An arginine at the end of a helix, able both to pair with an acid and to offer its long stem to a neighbouring side chain, is the most distinctive residue of this site. The target is an Actinomycetes protein containing a class I aminoacyl-tRNA synthetase anticodon-binding domain, and the binder is an 84-residue helical minibinder. All structures and binding effects here are model predictions, and experiments might show something different.

Target sequence: MAEFTQACVPWLTGPFPTEEERAERGYGITPPPWDADRYDPAVFAQVAELVQTRIAVLSEVPSYVDFLFTDEPVIDEASWAKASKDAGILPDVIAALRELPSWDTESLKNTVVTVGEAHGLKLGKAQAPVRVAVTGRSVGLPLFESLEVLGRERTLRRLVRLSPDAA

Starting binder: MSKLQQVRQLFMMAFLGQLDGNPEEVLDKILAFDVSDEDKMHVFVTFVQRLREDPEYGKYADEFEKEMEELISRKSDDLKSYLD

Computed backbone of the complex, before any changes:
Amino acid sequence: MAEFTQACVPWLTGPFPTEEERAERGYGITPPPWDADRYDPAVFAQVAELVQTRIAVLSEVPSYVDFLFTDEPVIDEASWAKASKDAGILPDVIAALRELPSWDTESLKNTVVTVGEAHGLKLGKAQAPVRVAVTGRSVGLPLFESLEVLGRERTLRRLVRLSPDAA
Amino acid sequence: MSKLQQVRQLFMMAFLGQLDGNPEEVLDKILAFDVSDEDKMHVFVTFVQRLREDPEYGKYADEFEKEMEELISRKSDDLKSYLD
């Protein structure tokens, strides 16, 4: 794991070529979407094994973890177009997560499964609007492990922002 | 080879027809594989994304995706819920 984390460093913290240098060369690492002071290596360490399992190449690493180091994810329009079909579940997910006694992977998953069942949705459809609201995309780390690391307050804020009943 | 890489190989075998030329039989192996449904569908989606970018085989990606989605929909309601 230490070797994998070290290999990720150029993609997470640089150094990064300038926009002009990348344009002249025709290649180079694009900086991640977070400010350097928002990156926390202790947070990355919590997900590093999941990242290693899910990526094919190191250049993918920033897109799998950017939701952890930004205030609000940039929402991929195509991903939300599909996920928003089931976004009607979000008010009930939000209400249940606010009352959740323990913010852990198993409890988070069981909550979304239970709310999904009440809406006639299996987990694949029930999780989709949650994943896109929280991470901005339909592809990423295992969702409920990601929610545990992200935390209650950031998770709820992102869900509220995209919920049909957001007010 | 990681478990997700093995699932990716199974989707490649389904695409190339190397087992029996029958993607349904390969899908049965994927369904039985010891990873979560979320992992299986993550690999499917990313496999198709990469296949679509292949200069030689990319032109078959849409047909493969459609065929595999139809098989998934017949064989597993849980996996089907990750489609569309």

That arginine is the target's R54. The binder meets it and the nearby surface with helices 1 and 3, while helix 5 and the tail lie along the target's K122 to Q127. Each trial makes substitutions in the parent, the best design so far.

Problem: What do H42F in binder helix 3 and E67Q in helix 4 do together?

Solution: Predicted affinity increases. H42 rested against the target's R54 and Y64 and hydrogen bonded to the R54 backbone. F42 gives up that bond, keeps both neighbours and also reaches the target's V139, a largely nonpolar setting that plausibly suits a phenyl ring. Position 67 makes no lasting target contact either way, but the two effects cannot be separated. Both substitutions enter the parent.

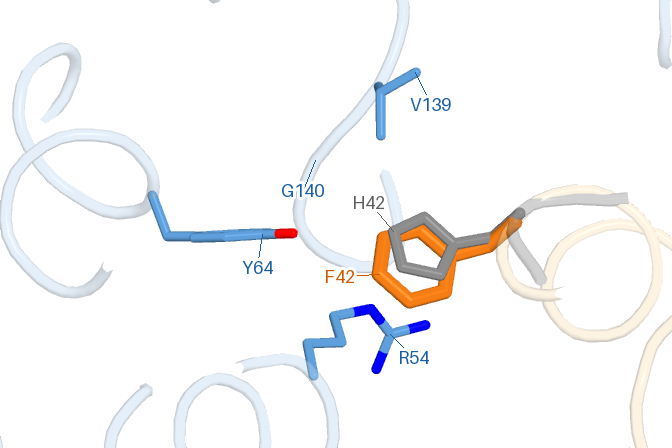
H42F with the old side chain in gray, the new in orange, and target residues R54, Y64, V139 and G140 in blue. Throughout, dashed lines are the polar contacts of just the one model drawn; some don't hold up in repeat predictions, and the text doesn't count them.

Problem: How does D20A, in helix 1, fare?

Solution: Predicted binding is reduced, and D20 stays. Neither side chain engages the target, so the contacts offer no explanation.

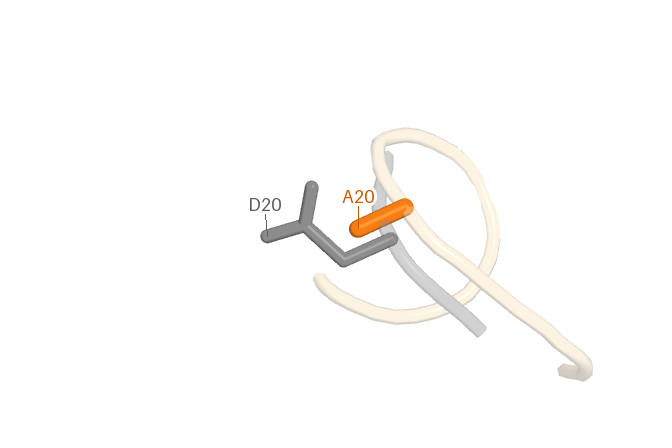
D20A, with no target residue near enough to draw.

Problem: What happens with D39S and F42Y, both in helix 3?

Solution: The pair is predicted to be severely damaging, and the binder can no longer be placed reliably. Serine cannot reproduce D39's salt bridge to the target's R54, while tyrosine adds a polar hydroxyl to the ring lying against R54, Y64 and V139. Either could be responsible.

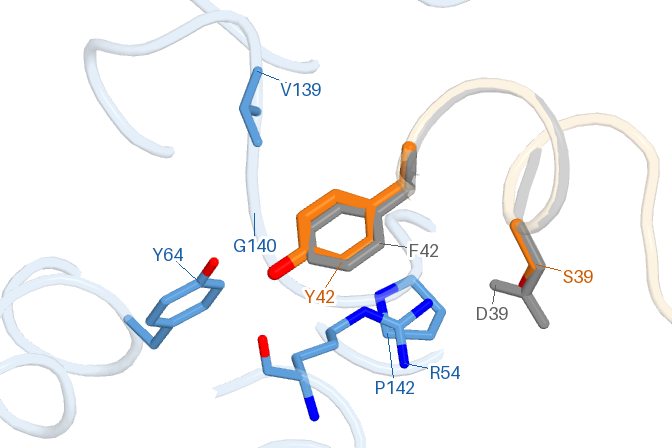
D39S and F42Y laid onto the parent's pose, near target R54, Y64 and V139.

Problem: What about E38R with D39E, neighbours on the same helix?

Solution: Predicted affinity decreases sharply, leaving no dependable pose. In the parent, E38 forms a salt bridge with the target's R131, lies against P142 and hydrogen bonds to the L143 backbone. Arginine reverses its charge. D39E keeps the charge that pairs with R54 but lengthens the side chain. This trial cannot divide the blame.

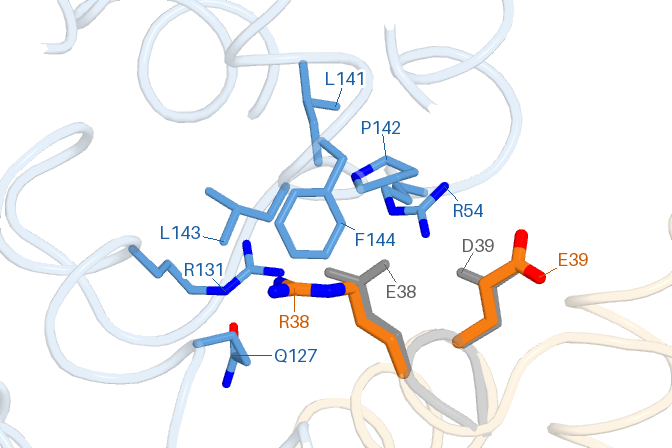
E38R and D39E on the parent's pose, with target R54, R131, P142 and L143.

Problem: What is the effect of Y82L in helix 5?

Solution: Predicted binding is greatly reduced, and the binder's position becomes uncertain. Its Y82 lies against the target's G124 and Q127. Glycine leaves the backbone exposed, and a flat ring may cover that surface better than a branched leucine can.

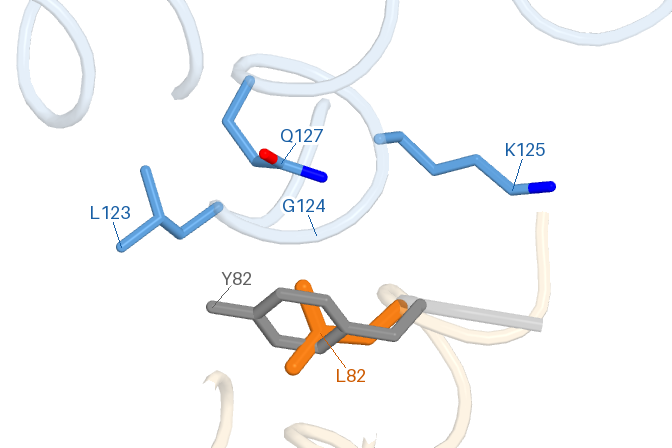
Y82L on the parent's pose, beside target G124, K125 and Q127.

Problem: How does the design respond to L27F in helix 2?

Solution: This substitution is predicted to be advantageous and is carried forward. Neither leucine nor phenylalanine holds a contact with the target. The larger ring might improve packing within the binder, though that is only an inference.

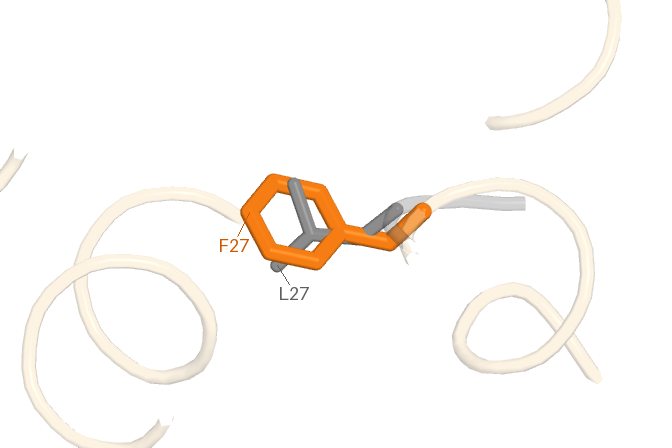
L27F, with no target residue in drawing range.

Problem: What does Y82E do in helix 5?

Solution: Predicted affinity decreases steeply, and no convincing complex emerges. A flexible, charged glutamate replaces the ring that covered the target's G124 and Q127. With a nonpolar and an acidic replacement both faring badly, tyrosine's shape looks like the important feature.

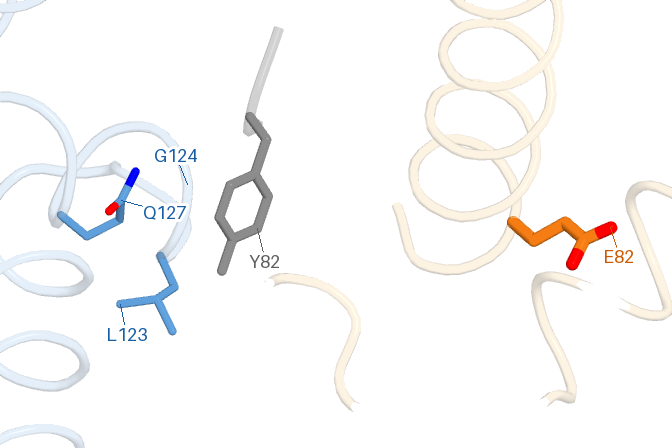
Y82E on the parent's pose, next to target L123, G124 and Q127.

Problem: How does Q49W, in helix 3, turn out?

Solution: It is predicted to be very damaging. Q49 had no persistent target contact, whereas W49 presses against the target's V139 and the binder shifts. The bulky indole may fit only by displacing the rest of the interface, so a new contact need not be a gain.

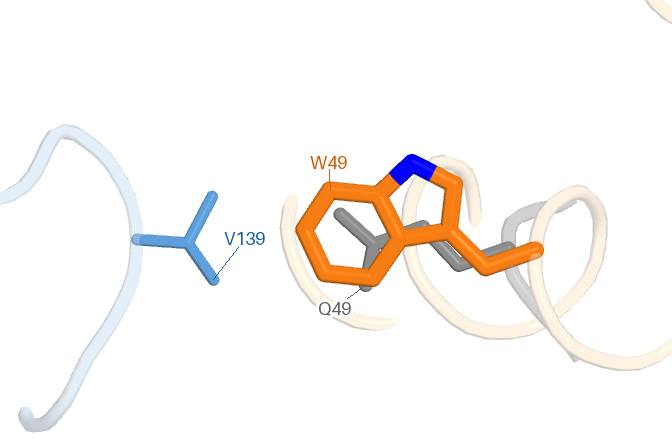
Q49W beside target V139.

Problem: What follows from E38Q in helix 3 plus D84G at the binder's last residue?

Solution: Predicted binding is much reduced, with no trustworthy placement. Glutamine keeps roughly the shape of E38 but lacks the charge for the target's R131. Glycine removes the side chain with which the parent's D84 touches and forms a salt bridge to the target's K82. Either lost charge pair, or both, could account for the result.

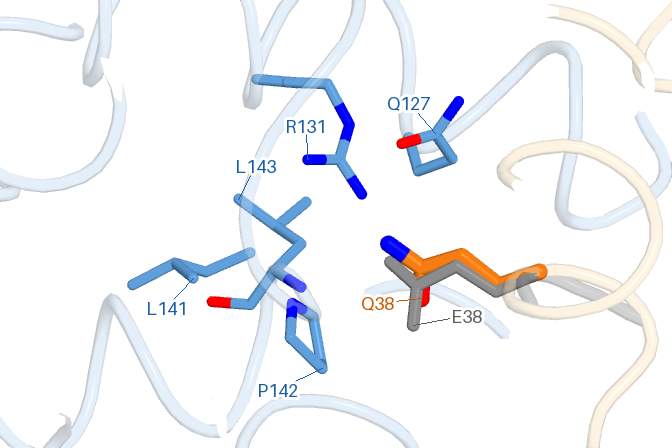
E38Q on the parent's pose, near target R131, P142 and L143.

Problem: What about F42L in helix 3 combined with Y82W in helix 5?

Solution: A large decrease in affinity is predicted, and the pose is unresolved. Leucine offers less flat surface than F42 to the target's R54, Y64 and V139. Tryptophan remains aromatic but may be too broad for the spot beside G124 and Q127. Their separate effects are unknown.

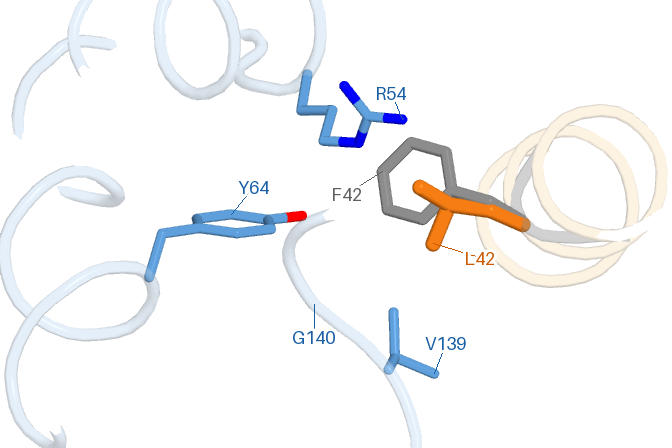
F42L on the parent's pose, with target R54, Y64 and V139.

Problem: What does L4G do near the start of helix 1?

Solution: Predicted affinity decreases drastically, and the binder finds no clear position. L4 nestles against the target's T53 and R54. Glycine removes that nonpolar side chain and also tends to loosen helices, so both packing and local structure may suffer.

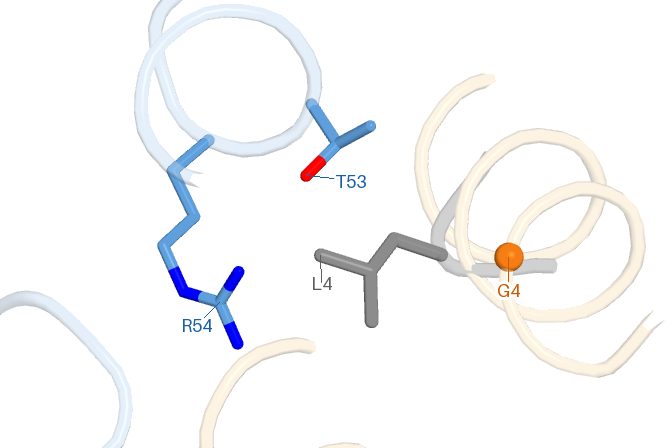
L4G on the parent's pose, beside target T53 and R54.

Problem: How does E38R fare by itself?

Solution: Even alone, it is predicted to be highly damaging, with no reliable pose. E38 sits near the target's like-charged E145, which might seem to invite a positive residue. But arginine would face the positive R131 and could not accept a hydrogen bond from the L143 backbone. Those interactions appear to matter more.

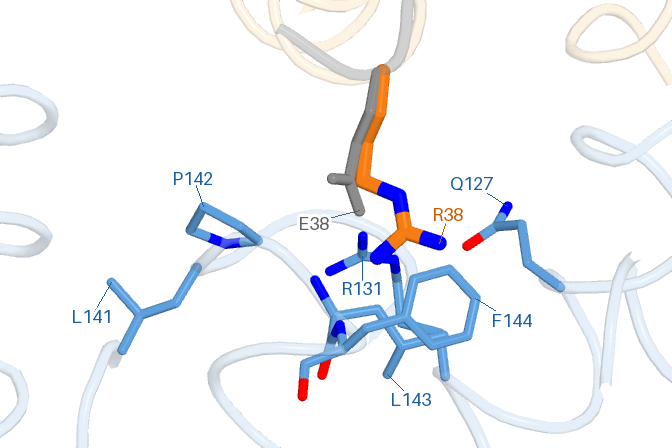
E38R on the parent's pose, with target R131, P142 and L143.

Problem: What happens when E38Q is paired with F42Q?

Solution: Predicted binding is strongly reduced, and the arrangement of the complex is again uncertain. The binder loses both its charge partner for the target's R131 and its ring against R54, Y64 and V139. This fits a need for an acid at 38 and a ring at 42, without isolating either.

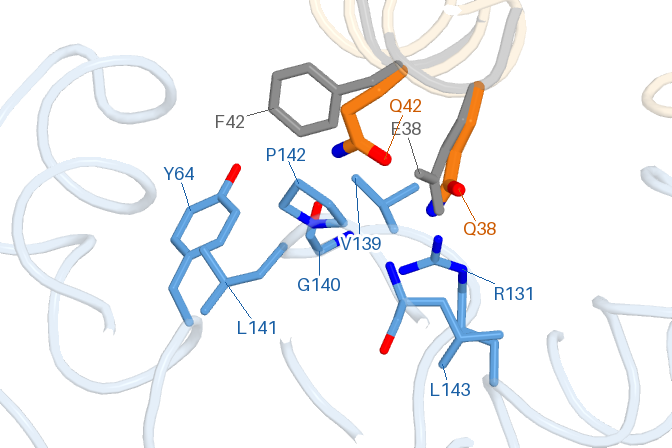
E38Q and F42Q on the parent's pose, near target Y64, R131, V139 and P142.

Problem: What comes of M13E in helix 1?

Solution: Predicted binding is improved, and E13 joins the parent. Position 13 has no sustained target contact before or after. Glutamate may suit the binder's own surface better than oily methionine, but the interface does not explain the gain.

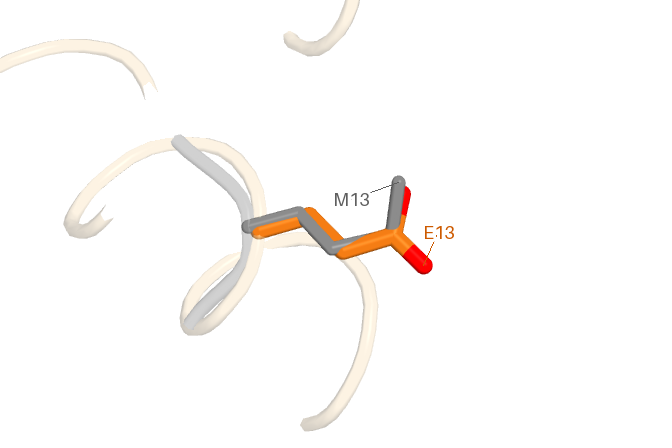
M13E, with no target residue close enough to show.

Problem: How does D37A, in helix 3, compare with this parent?

Solution: It is predicted to be tolerated, with binding essentially unchanged, and the parent keeps D37. Neither residue engages the target. Elsewhere, binder F42 gains contact with the target's G140, while binder R8 loses its hydrogen bond to the T53 backbone and D78 its salt bridge to K122.

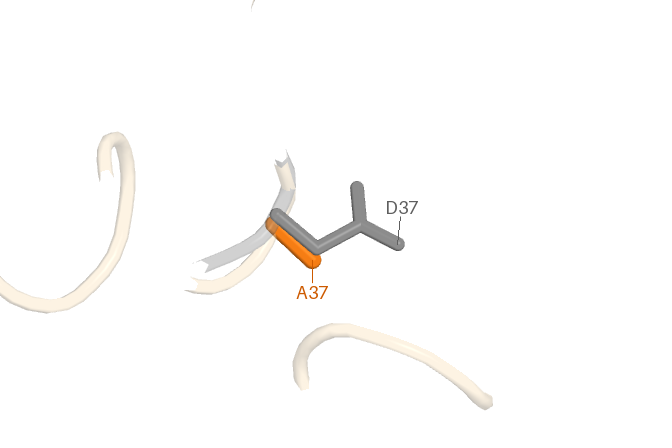
D37A, with no target residue nearby to draw.

Problem: What is the effect of L83F in the binder's tail?

Solution: Predicted affinity decreases substantially. L83 hydrogen bonds through its backbone to the target's K125, whereas F83 loses that bond and only grazes the target's K82. The ring may pull the tail out of position. Binder R8 also loses its bond to T53, and a salt bridge gained between binder R50 and target E60 does not appear to compensate.

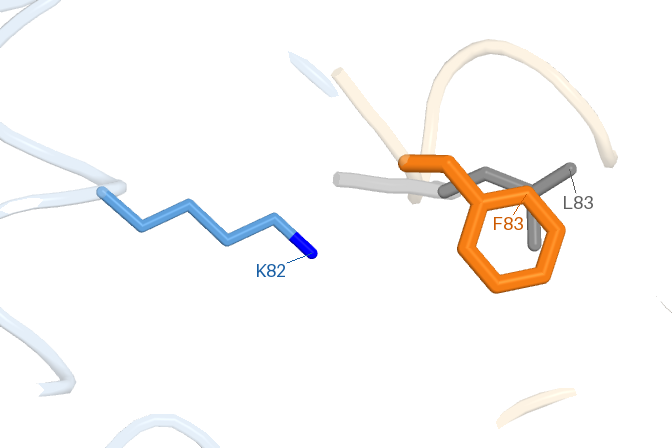
L83F beside target K82.

Problem: What do D20A in helix 1 and F33V in a binder loop do together?

Solution: The combination is predicted to be severely damaging. Neither position has a stable target contact in either design, so the cause may lie within the binder. D20A was already unfavorable in an earlier parent.

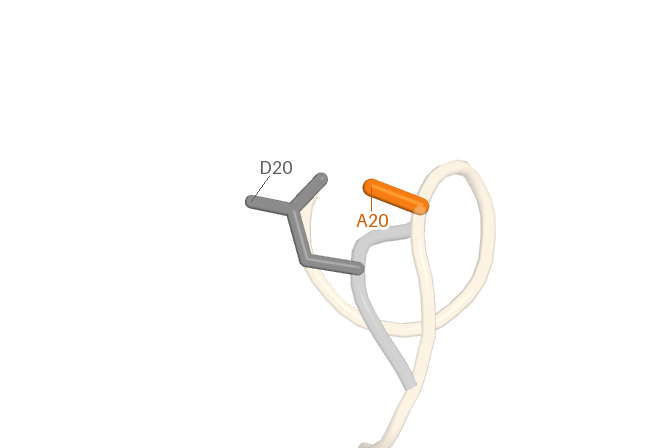
D20A, with no target residue within drawing distance.

Problem: And what does F33V do alone?

Solution: Predicted binding is reduced, though less than with D20A added, and F33 stays. Position 33 remains out of steady contact, but binder L4 loses its packing on the target's R54 while binder R50 gains a salt bridge to E60. The smaller valine may support the binder's fold less well.

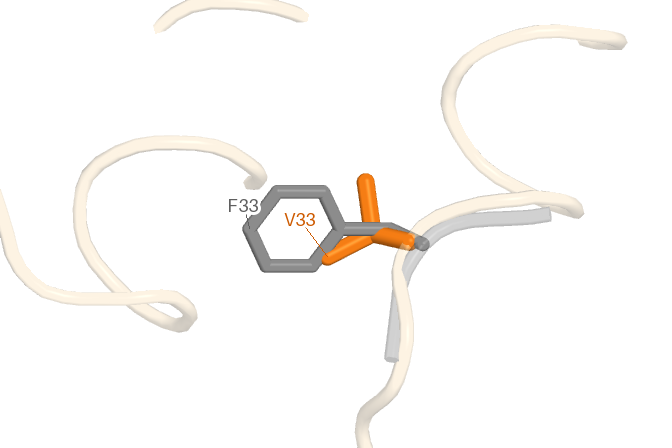
F33V, with no target residue close enough to appear.

The best design overall carries M13E, L27F, H42F and E67Q. Its interface is confidently modelled, and its predicted binding is greatly improved over the start.

Final binder: MSKLQQVRQLFMEAFLGQLDGNPEEVFDKILAFDVSDEDKMFVFVTFVQRLREDPEYGKYADEFEKQMEELISRKSDDLKSYLD

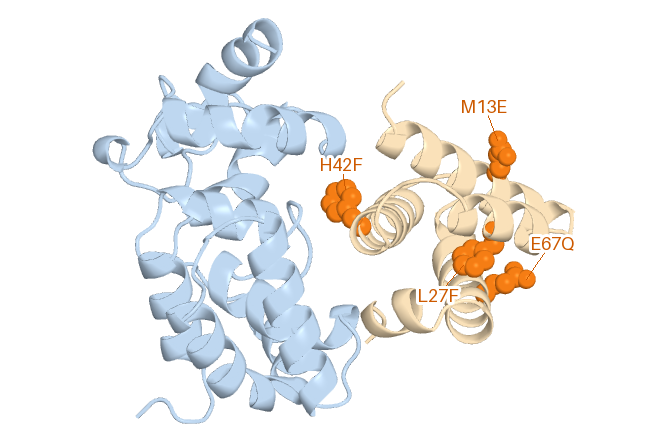
The final complex, with the target pale blue, the binder pale orange and side chains that differ from the start as orange spheres.

Against this target, the predictions favor an acid at binder position 38 for R131 and the L143 backbone, leucine at 4 against T53 and R54, and tyrosine at 82 over G124 and Q127. They also favor keeping leucine at 83, whose backbone bonds to K125. Phenylalanine at 42, against R54, Y64 and V139, and aspartates at 39 and 84, pairing with the target's R54 and K82, belong to the best design, though these positions were only changed in combination. Binder D77, D78 and S81 line the target's K122 to K125 but were never varied.

Away from the interface, the predictions favor E13, D20, F27 and F33 in the binder. They argue against a positive charge at 38, glycine at 4, leucine or glutamate at 82, and bulky rings at 49 or 83, even when the ring finds something new to touch.